# Substitutions in a minibinder against ImpM

The target is the bacterial type VI secretion system protein ImpM.

Target sequence: MSGQSVNLIGMCGKIASRGDFVAQNLSTAFIDSWQEWLQAVLAVSREQLGTAWLDTYLTSPVWHFALSAGVCGEEAMCGTLMPSVDQVGRHFPFTLARRLQGTPVSARLNDSWAQALQEQILQTLEDDFVFEPWLAALLTADISWPVSEALTTPAMPPAQGRSAWVLTANNPLQAEQLLHHSYRQQFGRYCIWWTDGSPLVEPCTLITQGLPQVSQFGAMLDGQWQRGHWQQAQILSNGTDSK

Starting minibinder sequence: SRQKIAKKIVKKALQVILKQKEKLAKDPKKKEEVKDQLKIVKELLKRIDKIKILTPPFRKEVTSLILKFEELIKQ

Predicted structure:
Amino acid sequence: MSGQSVNLIGMCGKIASRGDFVAQNLSTAFIDSWQEWLQAVLAVSREQLGTAWLDTYLTSPVWHFALSAGVCGEEAMCGTLMPSVDQVGRHFPFTLARRLQGTPVSARLNDSWAQALQEQILQTLEDDFVFEPWLAALLTADISWPVSEALTTPAMPPAQGRSAWVLTANNPLQAEQLLHHSYRQQFGRYCIWWTDGSPLVEPCTLITQGLPQVSQFGAMLDGQWQRGHWQQAQILSNGTDSK
Amino acid sequence: SRQKIAKKIVKKALQVILKQKEKLAKDPKKKEEVKDQLKIVKELLKRIDKIKILTPPFRKEVTSLILKFEELIKQ
């Protein structure tokens, strides 16, 4: 009779008050995959942006994310990513992350947790920031995390020949569950990213197959979505399709 | 609010960068290196100005730090 471990908020990356890499309450599998990805996308973005990289990076958005299980380690993850710097001026993001006990769609649609993490991660920038009291307060904060029923997904046959689905559930299906199924079919192990924006990046939501590719991250810094094969759509409230 | 978050990140990063360069400027062998890097910081401020996120108090604070660096280099 095994219980699950406590689902603590974890962190990794650099903060201005520390000279060393910060890592707390995250699995080595997540940290290794996440940091390898970040190092690669930052390196390519530096090549893409050249002399504009530093000002673009420093003014880039706080990104929230929700990752399907298997994208970075075995478990689904959600969190917040901020541009950051260490005590000696080396630039590298800071991440707050936690095991996601729901779907990435559920995390996006019920995102009060993301706003709470944004408030917490921004405190690391304060002149009077002290790590240990902040960590203790963070780990006891009353945050409303997304939770969904365990989704029973049948063993997926090869996608050949399928043209219709029957979805059954113990409760009335919610829109998030229908969308999650659709994204799983379209993207597989998908990620959702979102931001309230930055000076260069309009508020938006991204859906990716796995983590963004190394050529795609630069657009997340400056909003130049033509870089990296992003497909763009604008959702209009009043429709203009009387062409 | 988009600009407020960016202002916080930029302010902290610039404070750290300038404080680090201040330490390097105390080394006589590093004065030319710090001078070149201070030029880079000034160009960074010009580019950030084009985004219109700098407020007068913030710009005054950063300018004061740059002036402290320039005085250290002259010694």

Every structure and outcome described here comes from computational prediction, not from measurement.

## Design 1

How do K12F and Q15Y, both in the binder's first helix, affect the starting design?

Computed binding goes down sharply, so the starting design remains the parent, the best design so far. Its Lys12 lies against target Ala16 and Leu125 and forms a salt bridge with Asp127, which binder Gln15 only grazes. The variant cannot be placed reliably on the target. Losing the charge pair may contribute, but the two substitutions are not separated.

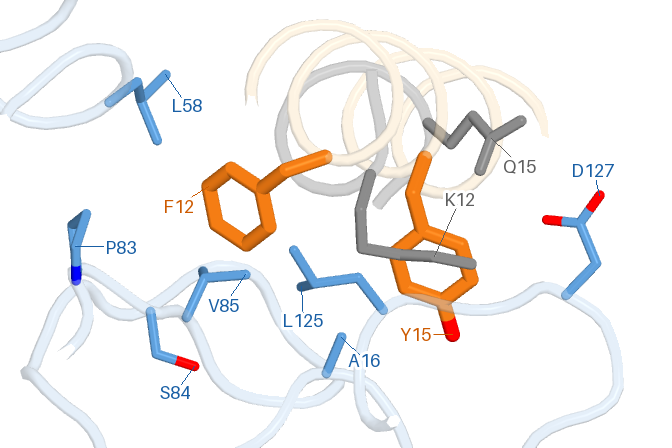
K12F and Q15Y, with old side chains in gray, new ones in orange, and target residues including Ala16, Leu125 and Asp127 in blue. These views use one predicted model apiece and draw its polar contacts as dashes; the description keeps to bonds found in a majority of the models.

## Design 2

What happens with I5W and I9M in helix 1?

This is a far poorer predicted binder. In the parent, Ile5 touches target Leu122, and Ile9 meets target Leu58 and Pro83. These nonpolar spots may not accommodate bulkier or longer side chains, though no dependable bound structure is available to show which is responsible.

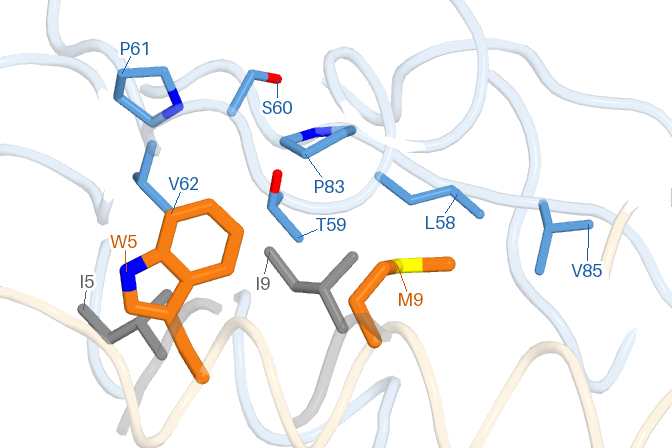
I5W and I9M near target Leu58, Val62 and Pro83.

## Design 3

How does the binder fare with I40F in helix 2 and I51E in the following loop?

The pair is predicted to weaken binding greatly, leaving the binder's position uncertain. Binder Ile40 has no lasting target contact, whereas Ile51 rests on target Thr59 and Pro199. A charge may suit that surface badly, or the new phenylalanine may disturb the binder's fold.

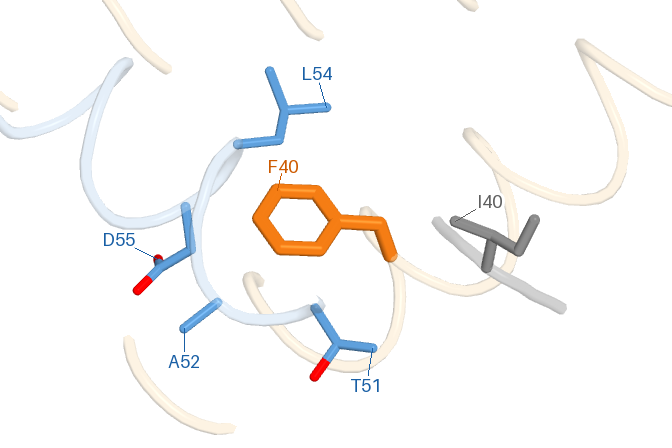
I40F with target Thr51, Ala52, Leu54 and Asp55.

## Design 4

What does the loop substitution I51V do alone?

Computed binding is about the same, and the parent is kept. Valine retains target Pro199 and exchanges Thr59 for Leu200, suggesting that a slightly smaller nonpolar side chain serves equally well here.

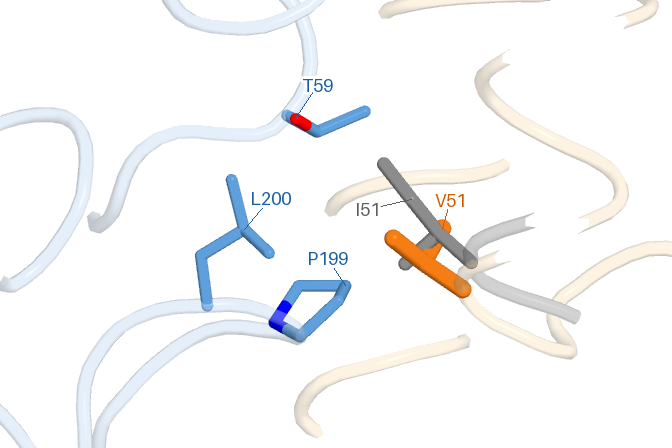
I51V beside target Thr59, Pro199 and Leu200.

## Design 5

What follows from combining I5F and K12H in helix 1?

The combination is computed to be highly unfavorable. No trustworthy complex emerges, so the new contacts are unknown. Phenylalanine adds bulk where isoleucine meets target Leu122, while histidine, shorter than lysine and mostly neutral, is a less likely partner for target Asp127. Either could account for the loss.

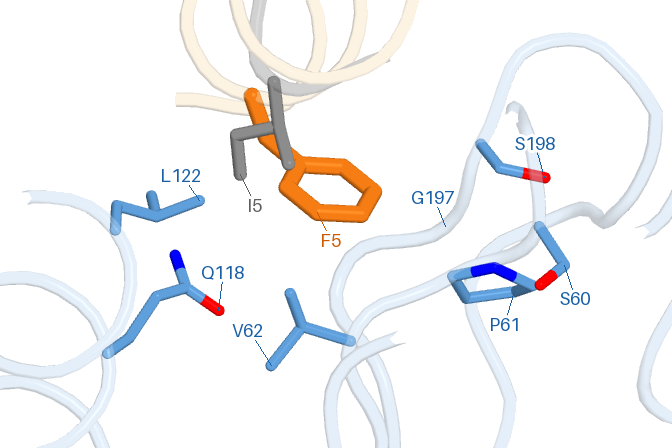
I5F among target residues including Val62, Gln118 and Leu122.

## Design 6

What is the effect of R2S, near the binder's N terminus?

Predicted binding is essentially unchanged, and the substitution is not carried forward. Arginine spans target Asp196, Gly197, Ser198, Glu202 and Pro203, with a hydrogen bond to the Ser198 backbone and a salt bridge to Glu202. Serine touches only target Gly197 and Ser198. The extra polar contacts apparently add little, perhaps because water competes for them.

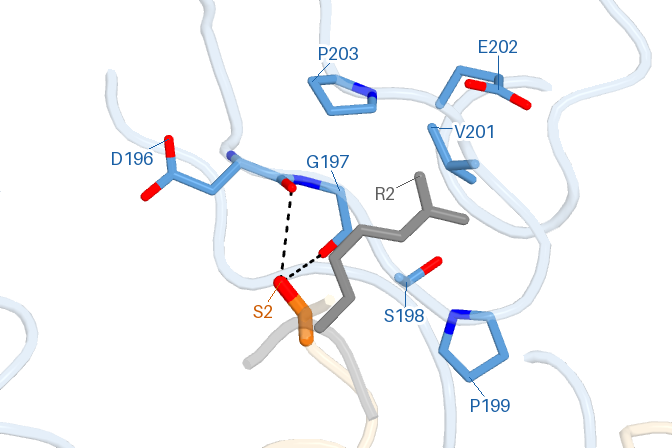
R2S beside the target loop containing Gly197, Ser198 and Glu202.

## Design 7

How does E71D in helix 3 compare with the parent?

It is computed to be neutral, so the parent stays. Neither side chain engages the target consistently, and shortening it preserves the negative charge.

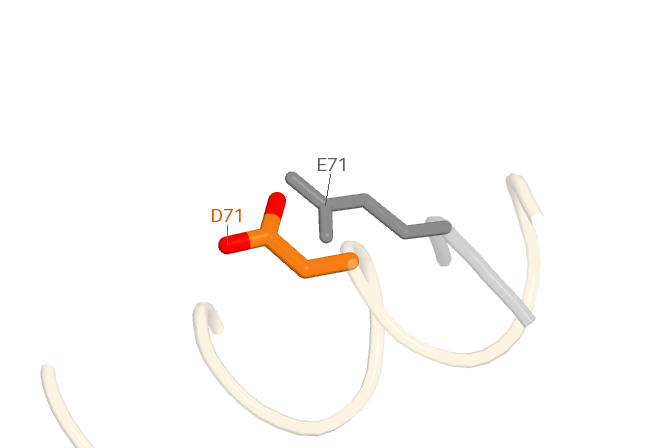
E71D, with no target residue near enough to show.

## Design 8

What does K12E in helix 1 do?

It is predicted to impair binding severely, and the binder has no reliable placement. The substitution puts a negative charge where lysine pairs with target Asp127, close to target Glu126. Repulsion is a plausible cause, and a need for lysine's charge or reach would also fit the designs containing K12F and K12H.

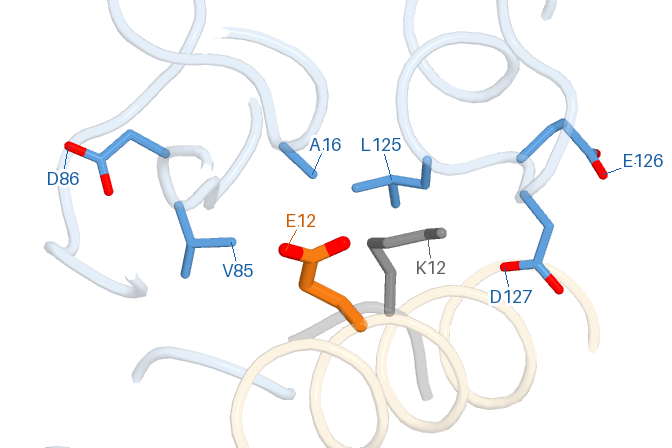
K12E near target Ala16, Leu125, Glu126 and Asp127.

## Design 9

How does the binder respond to F69W in helix 3?

Computed binding goes up markedly, and this design becomes the parent. Neither ring makes a steady target contact, so the effect appears indirect, perhaps through altered packing of the binder's helices.

Elsewhere, binder Gln3 gains contact with target Pro199, Lys12 hydrogen bonds to the target Leu125 backbone, and Gln15 hydrogen bonds to target Asp127. Binder Val16 eases away from target Gln87, and Leu44 leaves target Leu54 and Asp55.

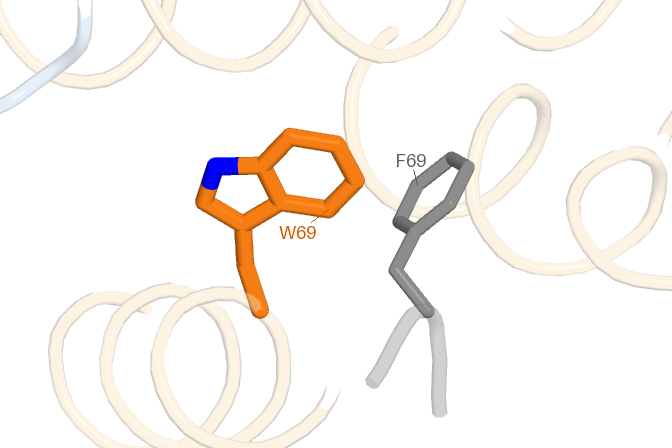
F69W, with the old binder overlaid on the new pose and no target residue close enough to draw.

## Design 10

What happens when V16M is added in helix 1?

The result is a much poorer predicted binder, so valine stays. Valine only skims target Ala16 and the loop from Val85 to Gly89, whereas methionine presses on Ala16 and Val85. Binder Gln3, Gln15 and Arg59 lose interactions with target Pro199, Asp127 and Asp55, respectively, while helix 2 regains contact with target Leu54 and Asp55. The longer side chain may push the binder into a less favorable position.

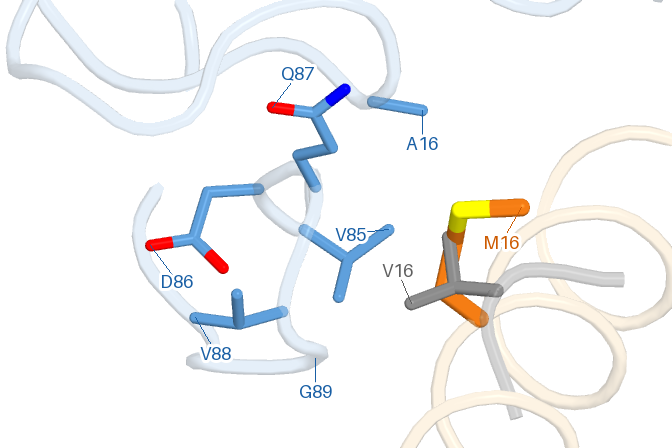
V16M beside target Ala16 and the loop from Val85 to Gly89.

## Design 11

What comes of Q3L and V10F together in helix 1?

Computed binding holds about level, and neither is kept. Binder Leu3 only brushes target Pro199, while Phe10 keeps valine's contact with target Leu58 and adds Thr59. Binder Ala6 loses target Thr59, and Lys12 loses its hydrogen bond to target Leu125. These changes may offset one another or simply be minor.

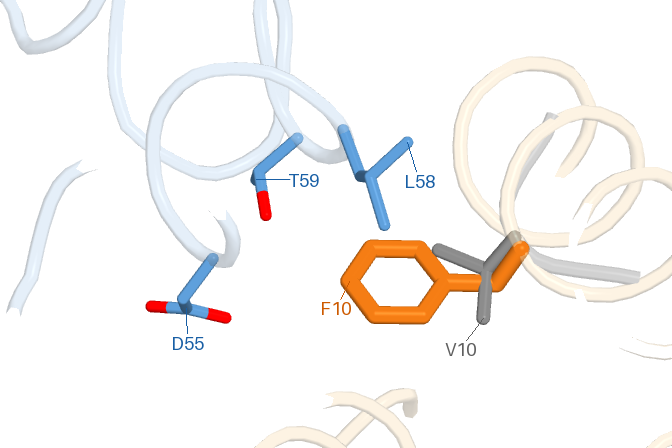
V10F with target Asp55, Leu58 and Thr59.

## Design 12

What is the effect of A6L in helix 1?

It is predicted to weaken binding, and the parent stands. Leucine touches target Thr59 and Pro199 just as alanine does. Although binder Lys8 gains target Leu125, Arg2 loses its salt bridge to target Glu202, Gln3 leaves target Pro199, and Val10 leaves target Leu58. The added bulk probably keeps the helix from sitting as closely.

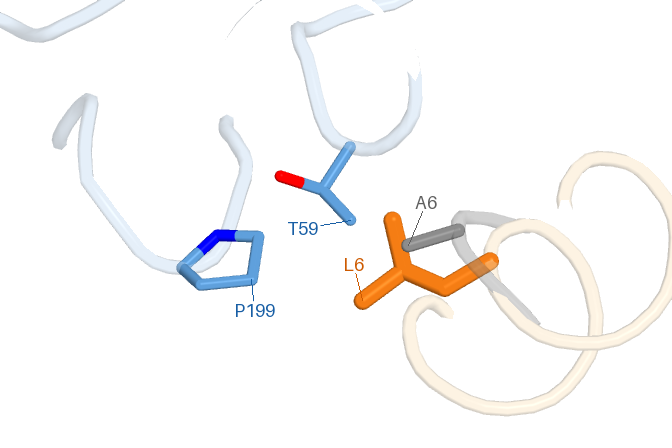
A6L beside target Thr59 and Pro199.

## Design 13

How does A6Y fare at the same position?

Computed binding goes down steeply, so alanine is retained. Tyrosine reaches target Ser198 as well as Thr59 and Pro199, but binder Arg2 loses its packing against Ser198, Gln3 leaves Pro199, and Lys12 loses its hydrogen bond to target Leu125. New contacts elsewhere with target Leu125 and Asp55 do not compensate. The penalty grows from leucine to tyrosine, which suggests limited room.

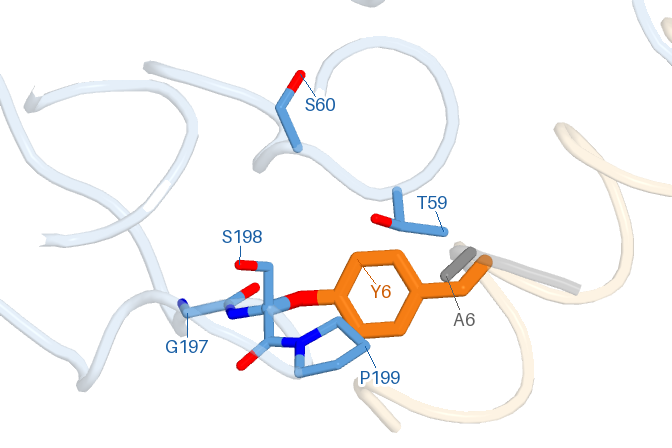
A6Y near target Thr59, Ser198 and Pro199.

## Design 14

What does A13L do, farther along helix 1?

This substitution is computed to be unfavorable and is dropped. Leucine keeps alanine's contact with target Leu58 and adds Val85 and His91, and the binder gains interactions with target Gln87, Val88 and Pro199. However, binder Ile9 and Val10 both lose target Leu58. That nonpolar packing may be worth more than the additions.

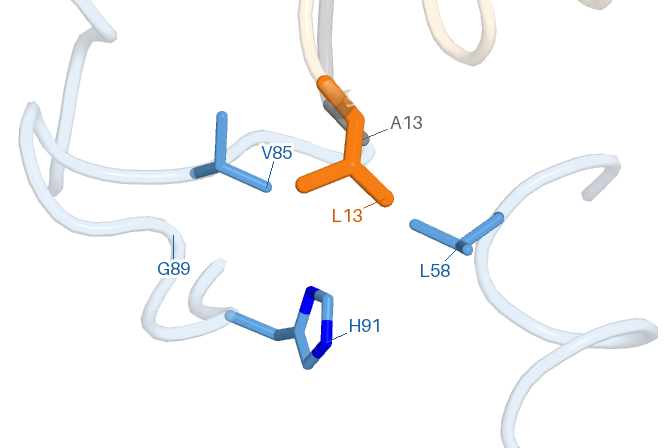
A13L among target Leu58, Val85, Gly89 and His91.

## Design 15

How do K21L in helix 1 and I73A in helix 3 affect the parent?

Together they are predicted to improve binding, and both join F69W in the new parent. Neither position has a steady target contact before or after. Binder Val16 regains target Gln87 and Trp69 hydrogen bonds to the target Val88 backbone, while Ala13 leaves target Leu58. A subtle rearrangement of the helices is possible, but neither substitution can be credited alone.

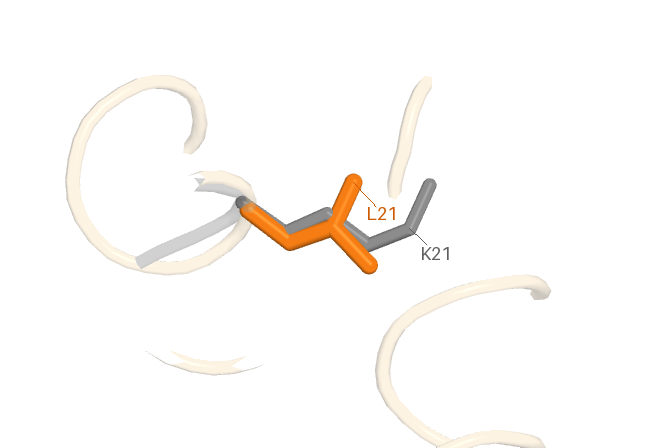
K21L, with no target residue within drawing range.

## Design 16

What happens with Q3H at the start of helix 1?

This is a comparable predicted binder, and glutamine is kept. Histidine lies against target Pro199 as glutamine does. Binder Arg2 loses target Gly197 and Lys12 loses its hydrogen bond to target Leu125, with no evident cost.

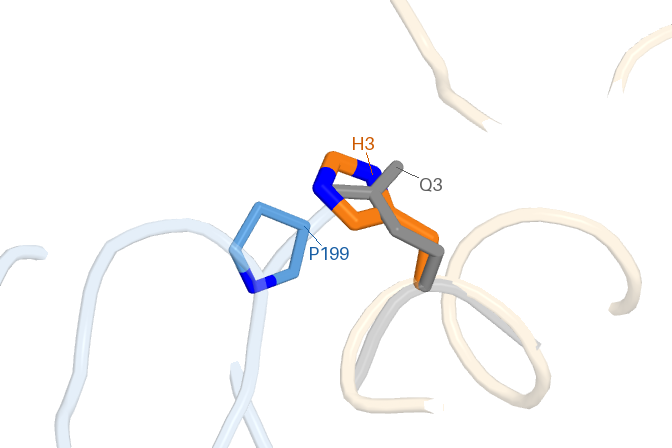
Q3H beside target Pro199.

## Design 17

What is the result of T63V and L67Y in helix 3?

Computed binding scarcely moves, so the parent remains. Valine, like threonine, meets target Leu54 and Asp55, and tyrosine, like leucine, meets target Leu54. This patch seems to tolerate some variety in size and polarity.

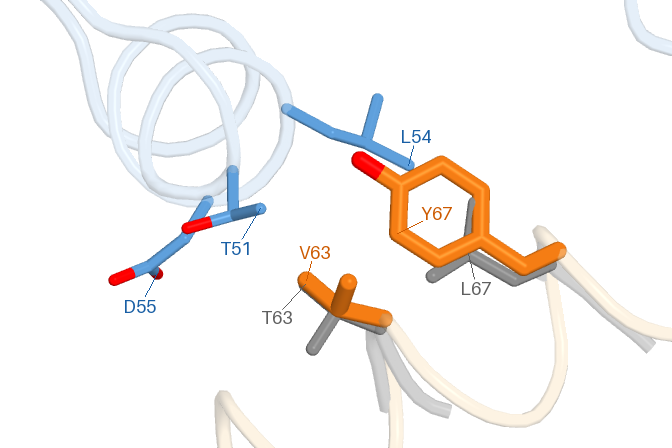
T63V and L67Y near target Thr51, Leu54 and Asp55.

## Design 18

How does the binder fare with E43D in helix 2 and E71D in helix 3?

The pair is predicted to leave binding much as it is, and is not adopted. Both positions keep their charge and make no persistent target contact. The hydrogen bond from binder Trp69 to target Val88 disappears, suggesting that it is dispensable.

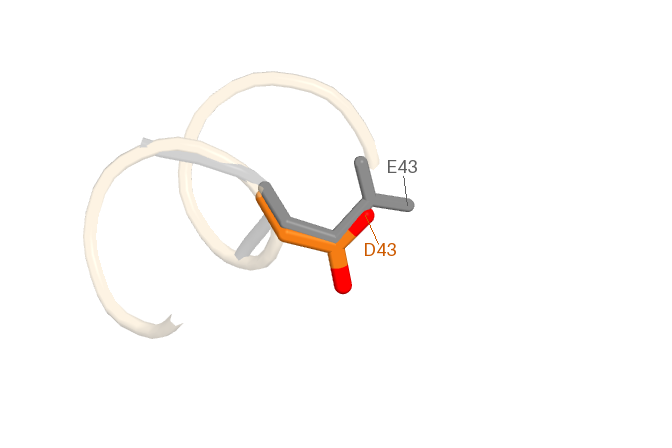
E43D, with no target residue close enough to appear.

## What ImpM wants from a binder

The best is design 15, which carries K21L, F69W and I73A. It is a far better predicted binder than the start, with a confidently modelled interface.

Final sequence: SRQKIAKKIVKKALQVILKQLEKLAKDPKKKEEVKDQLKIVKELLKRIDKIKILTPPFRKEVTSLILKWEELAKQ

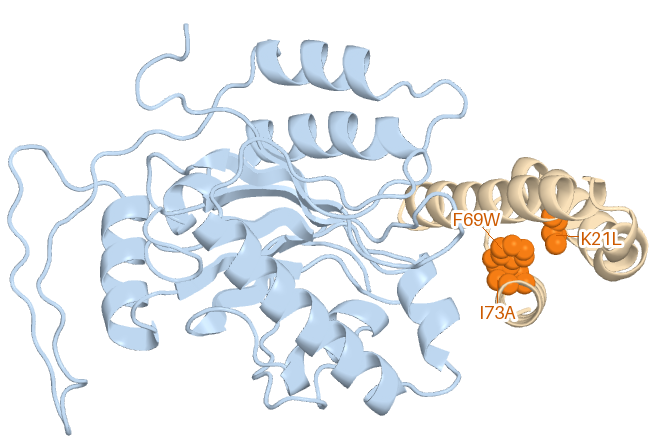
The whole final complex, with the target in pale blue, the binder in pale orange, and the side chains changed by K21L, F69W and I73A as orange spheres.

The predictions favor an interface carried mainly by binder helix 1, with compact nonpolar side chains at its center. Ile5 meets target Val62 and Leu122, Ile9 meets target Leu58 and Pro83, and Val16 meets target Ala16, Gln87 and Val88. Alanine is preferred to the larger residues tried at binder positions 6 and 13.

Beside this strip, they favor positive or hydrogen-bonding side chains facing the target's acidic loop: Lys8 with target Glu126, Lys12 with target Leu125, and Gln15 with target Asp127. Lys12 has the clearest support, although its initial salt bridge is absent from the final model. Binder Gln20 also reaches target Gln87 and Val88.

Helix 3 supplies a second patch, where Arg59 pairs with target Asp55 and binder Thr63, Ile66 and Leu67 cover target Leu54. Binder positions 2, 3, 10, 63 and 67 tolerate the alternatives tried. The predicted gains come from Trp69 and from Leu21 with Ala73, all at positions with little direct target contact.

The predictions disfavor a negative charge at binder position 12 and extra bulk at 6, 13 or 16, even when it adds contacts. Aromatic residues at 5 and 12 also look risky, though they appear only alongside other substitutions.